# Mutations in a minibinder against the acetolactate synthase small subunit

The target was the small subunit of a bacterial acetolactate synthase.

Target sequence: MEKADKKEYVLSLLVNNKPDVLARIAGTLGGKGYNIDSLCVDITMNPKVSKIILTTRTSKIMIGRIINALNKLLDVIRVENLSEVESIKREMILIRMNLMKETKPDLMKAIDILNCKILTFNTDHCVLQFTGSREDIDKVLSTLQPLGIDDIARTGAAALERKY

Starting binder sequence: SDEEQKLLKQAQQLLEDMNNAKTEEERQKLIKEAKKLMKEIKKYDTEFAKLLYAFAKYILKRLKQ

Every structure and outcome below reflects a computed prediction of the interface, and none was measured in a laboratory.

## 1. K64Q

The mutation K64Q, near the end of the binder's third helix, was computed to be neutral. Neither lysine nor glutamine made a lasting contact with the target, so removing the positive charge here apparently mattered little. The starting design remained the running best.

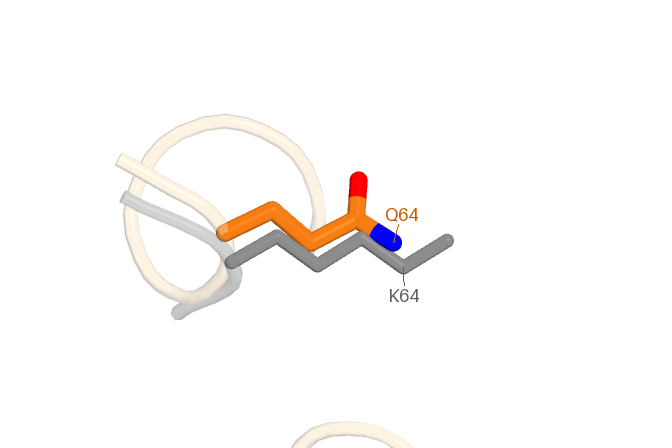
K64Q is shown with no target residue near enough to draw, in the close-up colors of gray for the old side chain, orange for the new and blue for the target. These views use one predicted model apiece and draw its polar contacts as dashes; the text counts only contacts that most of the models share.

## 2. L15N

With L15N in the first helix, the design was expected to be a stronger binder. The leucine had rested against target I118 and T120, whereas the asparagine formed a hydrogen bond to the backbone of I118. Binder N19 also reached that backbone and came to lie against target K117, while binder R62 gained a hydrogen bond to the backbone of target I111.

I118 lies in a strand, and an exposed strand edge offers backbone groups that a side-chain amide can pair with. This directional pairing was probably worth more than the leucine's nonpolar contact. L15N was carried into the running best.

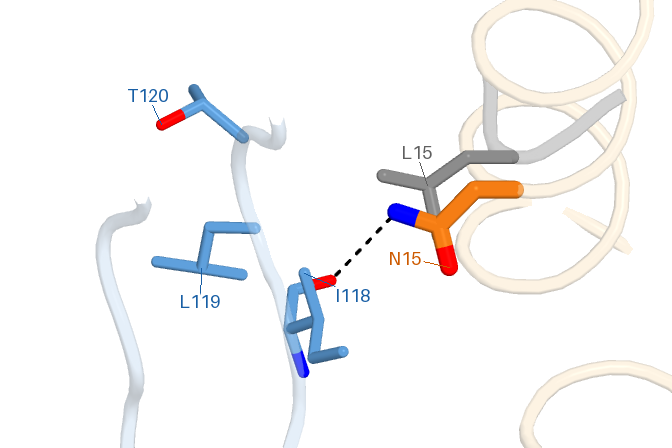
L15N is shown beside target I118, L119 and T120.

## 3. F55I

F55I, in the third helix, was computed to be favorable. The phenylalanine had touched target I118 and F121. The isoleucine kept F121 and exchanged I118 for M108, on a target helix. Binder A11, Q12 and N15 all gained contact with F121, although binder L51 lost it.

A smaller, still hydrophobic side chain may have let the target's aromatic ring settle against the binder's first helix. The running best now carried L15N and F55I.

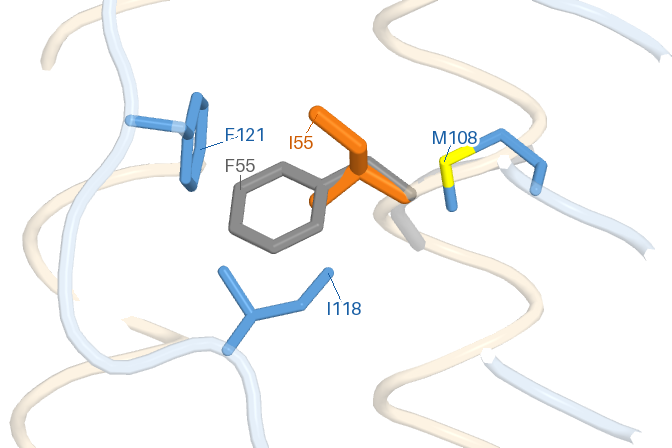
F55I is shown with target M108, I118 and F121.

## 4. L8M

Introducing L8M in the first helix gave what was expected to be a weaker binder. The leucine had lain against target F121, but the methionine met N122 and T123 instead, and binder N15 also lost its contact with F121. The longer, more flexible side chain seemed to trade a well-matched hydrophobic partner for more polar ones. Leucine was retained.

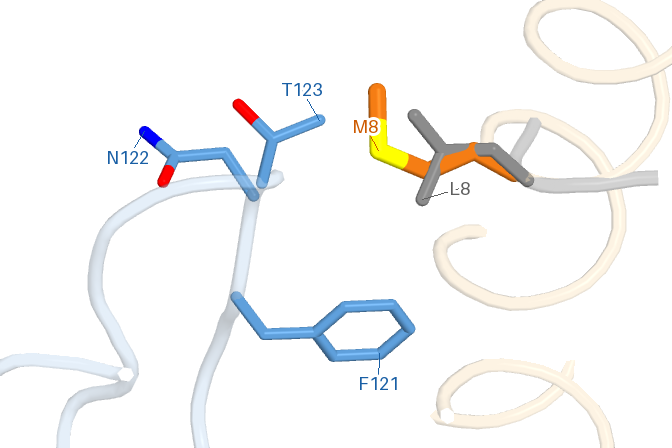
L8M is shown near target F121, N122 and T123.

## 5. R62Y

R62Y, late in the third helix, was computed to be strongly unfavorable. The arginine had donated hydrogen bonds to the backbone of target I111 and C116 and had touched N115. The tyrosine only leaned against target K117. Elsewhere, binder E47 lost contact with target K101, and binder N15 gained a hydrogen bond to the backbone of target L119.

Arginine can reach several backbone carbonyls where a helix gives way to a loop, as the target's does here. A rigid ring with a single hydroxyl was probably unable to replace it, and the mutation was discarded.

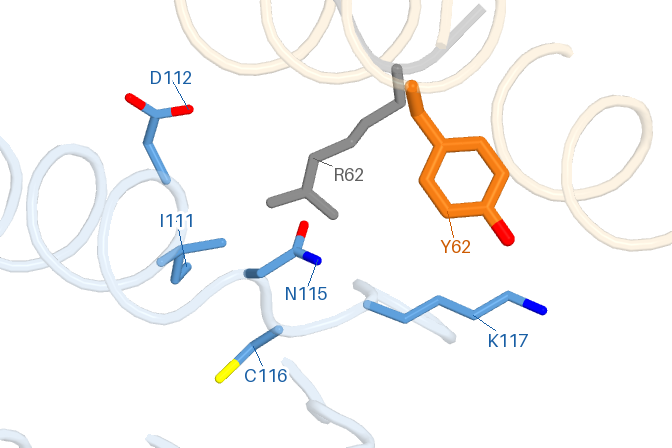
R62Y is shown with target I111, D112, N115, C116 and K117.

## 6. E47L

The design bearing E47L in the third helix was expected to be a much weaker binder. Both side chains lay against target K101, and binder R62 even gained a hydrogen bond to target N115, so the contacts did not explain the size of the loss. One possibility was that a negative charge suited the neighboring lysine far better than a nonpolar group did. The running best kept E47.

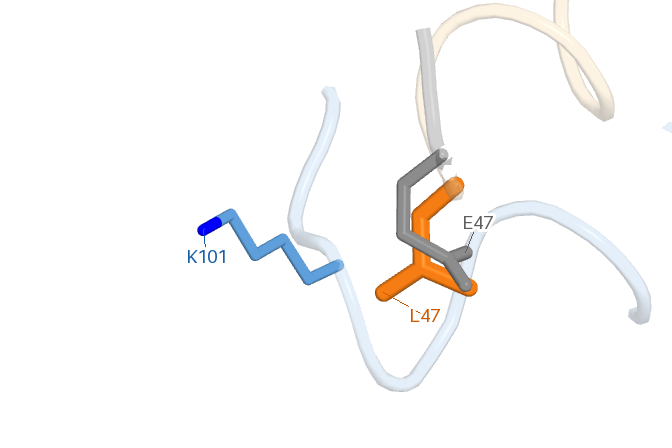
E47L is shown next to target K101.

## 7. Y58V

Y58V, also in the third helix, was computed to be unfavorable. The tyrosine had fitted against target I111 and I118 and formed a hydrogen bond to the I118 backbone. The valine only grazed M108 and I118, and a new contact between binder L51 and target L99 did not compensate. Valine was probably too short to fill the space, and it had no polar group to offer the strand. It was not adopted.

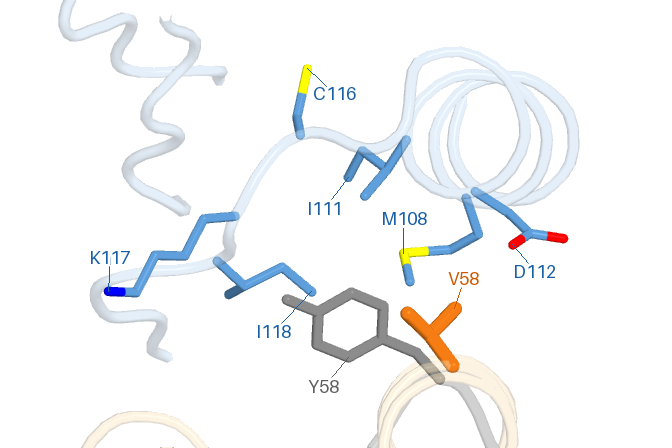
Y58V is shown among target M108, I111, D112, C116, K117 and I118.

## 8. Y58H

Y58H was expected to yield a weaker binder than the running best. The histidine preserved the contacts with target I111 and I118 but not the hydrogen bond to the I118 backbone. Binder R62 shifted as well, releasing the backbone of target I111, forming hydrogen bonds with N115 and touching K117.

Although histidine can form hydrogen bonds, its ring nitrogens do not extend as far as a tyrosine hydroxyl, which may explain why the strand went unpaired at this position. Y58 stayed in place.

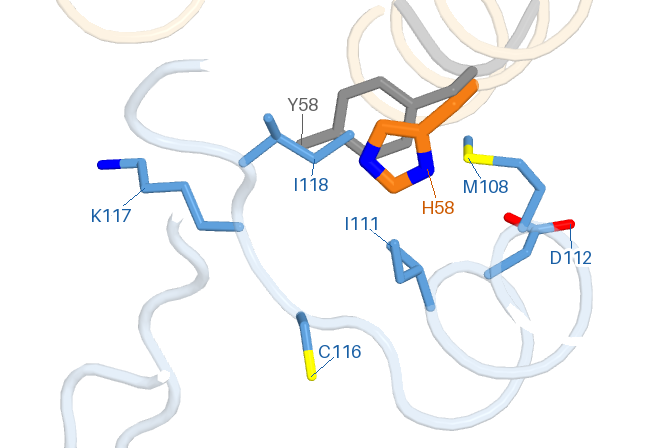
Y58H is shown among target M108, I111, D112, C116, K117 and I118.

## 9. N19E

The first-helix mutation N19E was computed to be unfavorable. The glutamate stayed against target K117 and formed a salt bridge with it, but gave up the asparagine's hydrogen bond to the I118 backbone. In addition, binder R62 lost its bonds to the backbone of target I111 and C116, and binder K61 lost close contact with target D112.

Unlike an amide, a carboxylate cannot donate a hydrogen bond. The new charge pair was apparently worth less than the backbone interactions that disappeared, and N19 was retained.

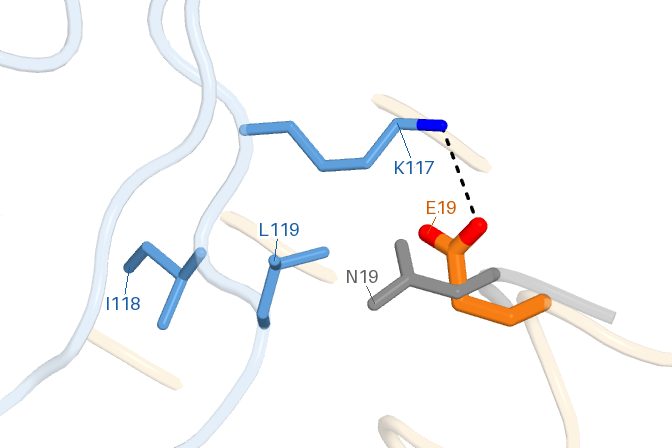
N19E is shown beside target K117, I118 and L119.

## 10. F48V

After F48V in the third helix, the design was expected to be a stronger binder. The valine touched target T123, just as the phenylalanine had. Binder L51 gained contact with target L99, and binder R62 exchanged its hydrogen bond to the I111 backbone for one to target N115.

The large ring was evidently unnecessary, and removing it may have eased the fit near T123, although these modest shifts did not establish a cause. F48V joined L15N and F55I in the running best.

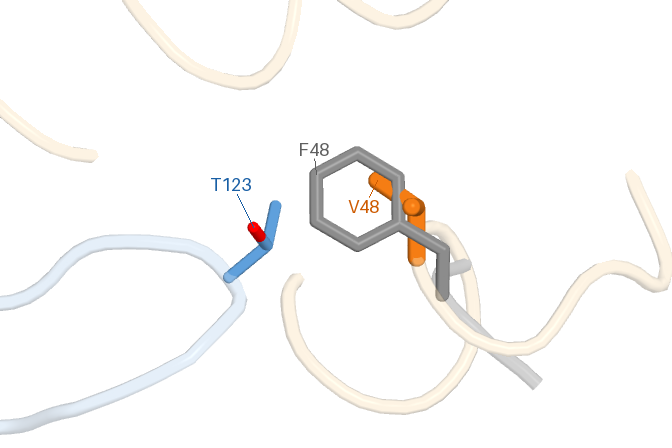
F48V is shown next to target T123.

## 11. E47D

E47D left the expected binding about the same. In the current running best, E47 lay against target K101 and formed a salt bridge with it, and the shorter aspartate did both. Together with step 6, this suggested that the negative charge mattered more than side-chain length. The running best was unchanged.

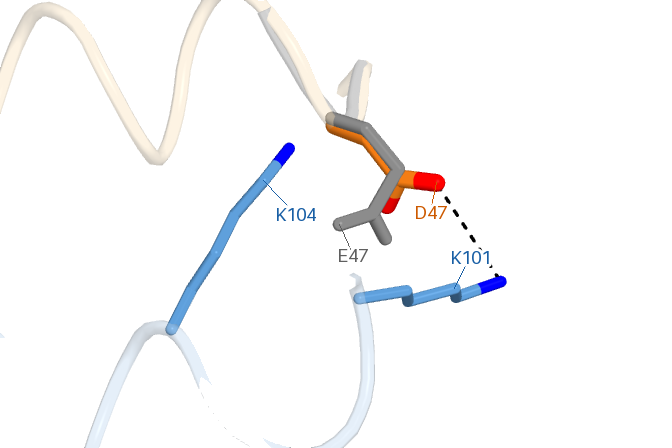
E47D is shown with target K101 and K104.

## 12. N15A

N15A was computed to be strongly unfavorable. The asparagine had bonded to the backbone of target I118 and touched F121, whereas the alanine variant could not be placed on the target with confidence. A methyl group offered neither the asparagine's hydrogen bond nor the nonpolar bulk of the original leucine, which plausibly left this part of the first helix unanchored. The mutation was rejected.

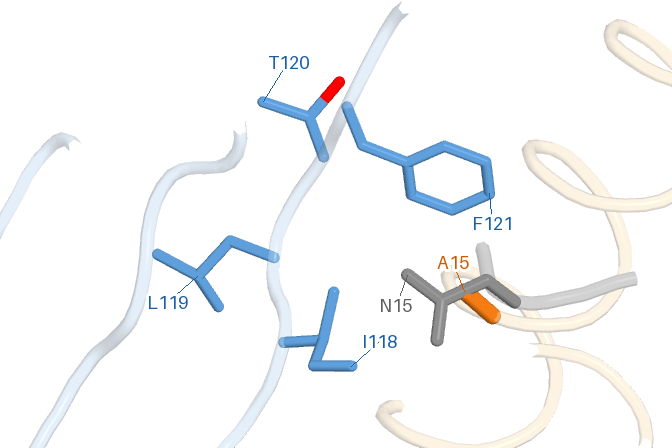
N15A is shown with target I118, L119, T120 and F121.

## 13. L51H

Placing L51H in the third helix produced what was expected to be a much weaker binder. The leucine had sat between target L99 and T123. The histidine kept L99 but exchanged T123 for K104. A polar, flat ring was probably a poor substitute for an aliphatic side chain beside L99, and it offered the lysine no complementary charge. L51 was kept.

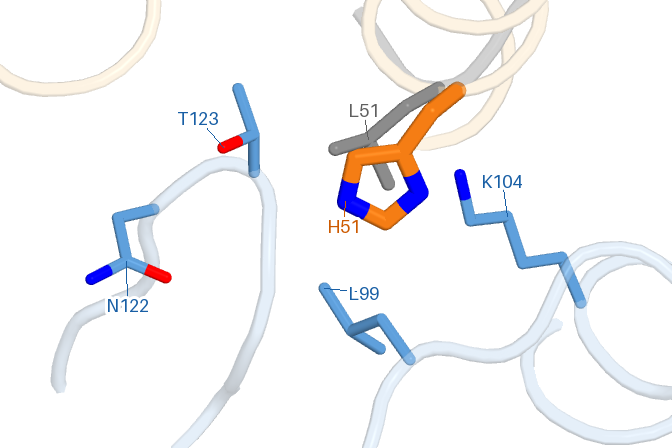
L51H is shown with target L99, K104, N122 and T123.

## 14. N15D

The mutation N15D was computed to be highly unfavorable. The variant had no reliably predicted binding position, so nothing could be said about what replaced the contacts with target I118 and F121. Aspartate is nearly the same shape as asparagine, but it is charged and lacks the amide's hydrogen bond donor. Shape alone thus appeared insufficient beside the strand, and the running best kept N15.

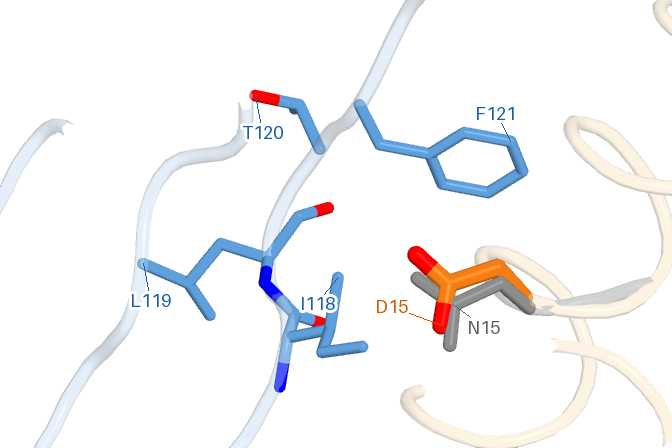
N15D, with the variant laid onto the earlier design's pose, is shown with target I118, L119, T120 and F121.

## 15. Y58F

With Y58F, a weaker binder was expected. The phenylalanine kept target I111 and I118 and added M108 and D112, but could not form the hydrogen bond to the I118 backbone. Binder A54 lost contact with M108. Binder R62 traded its hydrogen bond to target N115 for one to the I111 backbone and a salt bridge with D112.

Because this mutation removed only the hydroxyl, it gave the clearest indication that the group mattered. Valine, histidine and phenylalanine all lacked the same backbone bond, and all fell behind tyrosine, which was retained.

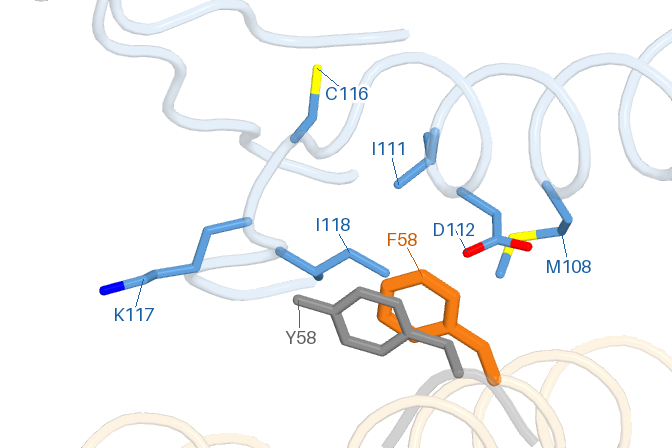
Y58F is shown among target M108, I111, D112, C116, K117 and I118.

## 16. Q65N

No appreciable change was computed for Q65N, at the binder's C-terminus. Neither amide engaged the target consistently, so shortening the side chain had little to disturb. The running best stayed as it was.

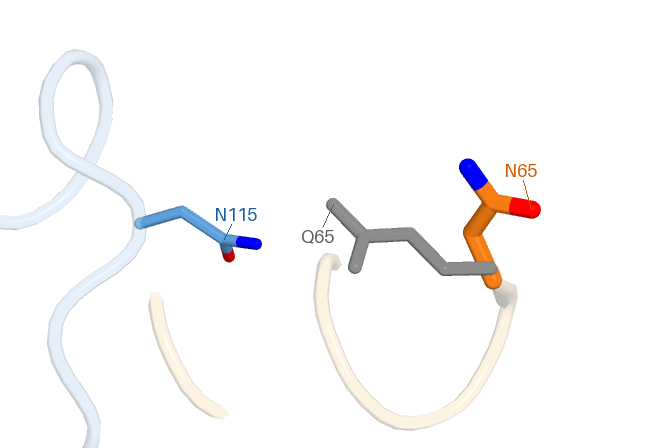
Q65N is shown near target N115.

## 17. N15K

The N15K variant was expected to be a far weaker binder. The asparagine's contacts with the target I118 backbone and F121 gave way to an arrangement too uncertain to interpret. Lysine can donate hydrogen bonds, but it is long and charged, and probably could not fit where a compact, neutral amide had. It was not carried forward.

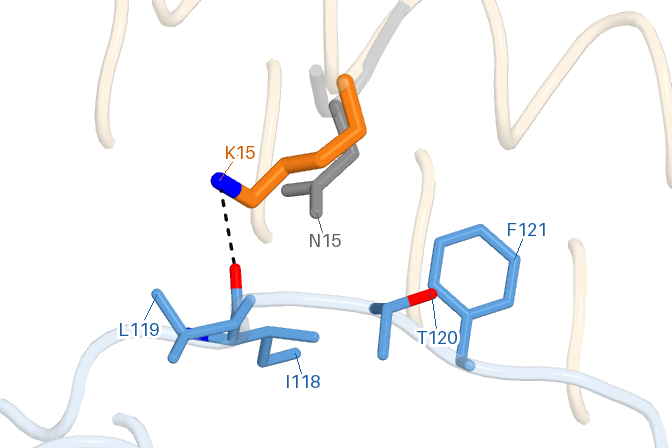
N15K is shown with target I118, L119, T120 and F121.

## The overall best design

The overall best design carried L15N, F55I and F48V. It had a confidently predicted interface and was expected to be a much stronger binder than the starting design.

Final binder sequence: SDEEQKLLKQAQQLNEDMNNAKTEEERQKLIKEAKKLMKEIKKYDTEVAKLLYAIAKYILKRLKQ

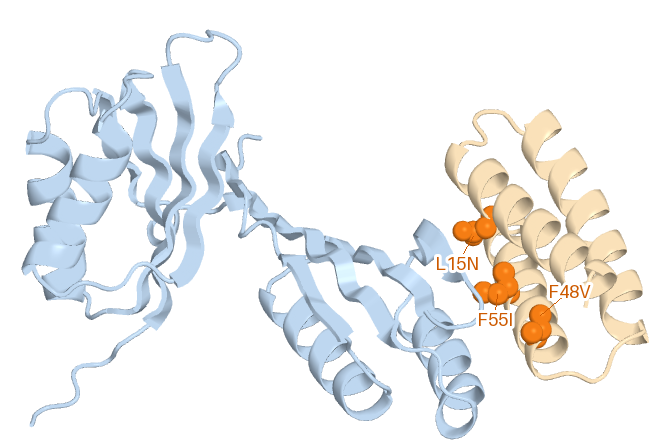
The whole final complex is shown with the target in pale blue, the binder in pale orange and the side chains that differ from the start as orange spheres.

## What the predictions favored for this target

The predictions favored neutral hydrogen-bonding side chains along the target's strand, where binder N15, N19 and Y58 paired with the backbone of I118 and Q12 with that of F121. Position 15 was especially selective: asparagine surpassed leucine, while alanine, aspartate and lysine left no dependable complex. Position 19 preferred its amide to a salt bridge, and position 58 called for both the ring and the hydroxyl of tyrosine.

Against target L99, M108, F121 and T123, the predictions favored moderately sized aliphatic side chains, namely binder L8, V48, L51 and I55, with A11 and A54 alongside. Phenylalanine at 48 or 55, methionine at 8 and histidine at 51 were less suitable.

At the margins, the preferred pattern was an acidic residue at binder position 47 facing target K101, and an arginine at 62 reaching target N115 and the C116 backbone. Binder K61 paired with target D112, although it was never varied, and positions 64 and 65 tolerated the mutations tried. The changes to avoid were those that removed the charge at 47, put a tyrosine at 62 or sacrificed hydrogen bonds to the target's backbone, even in return for added contacts elsewhere.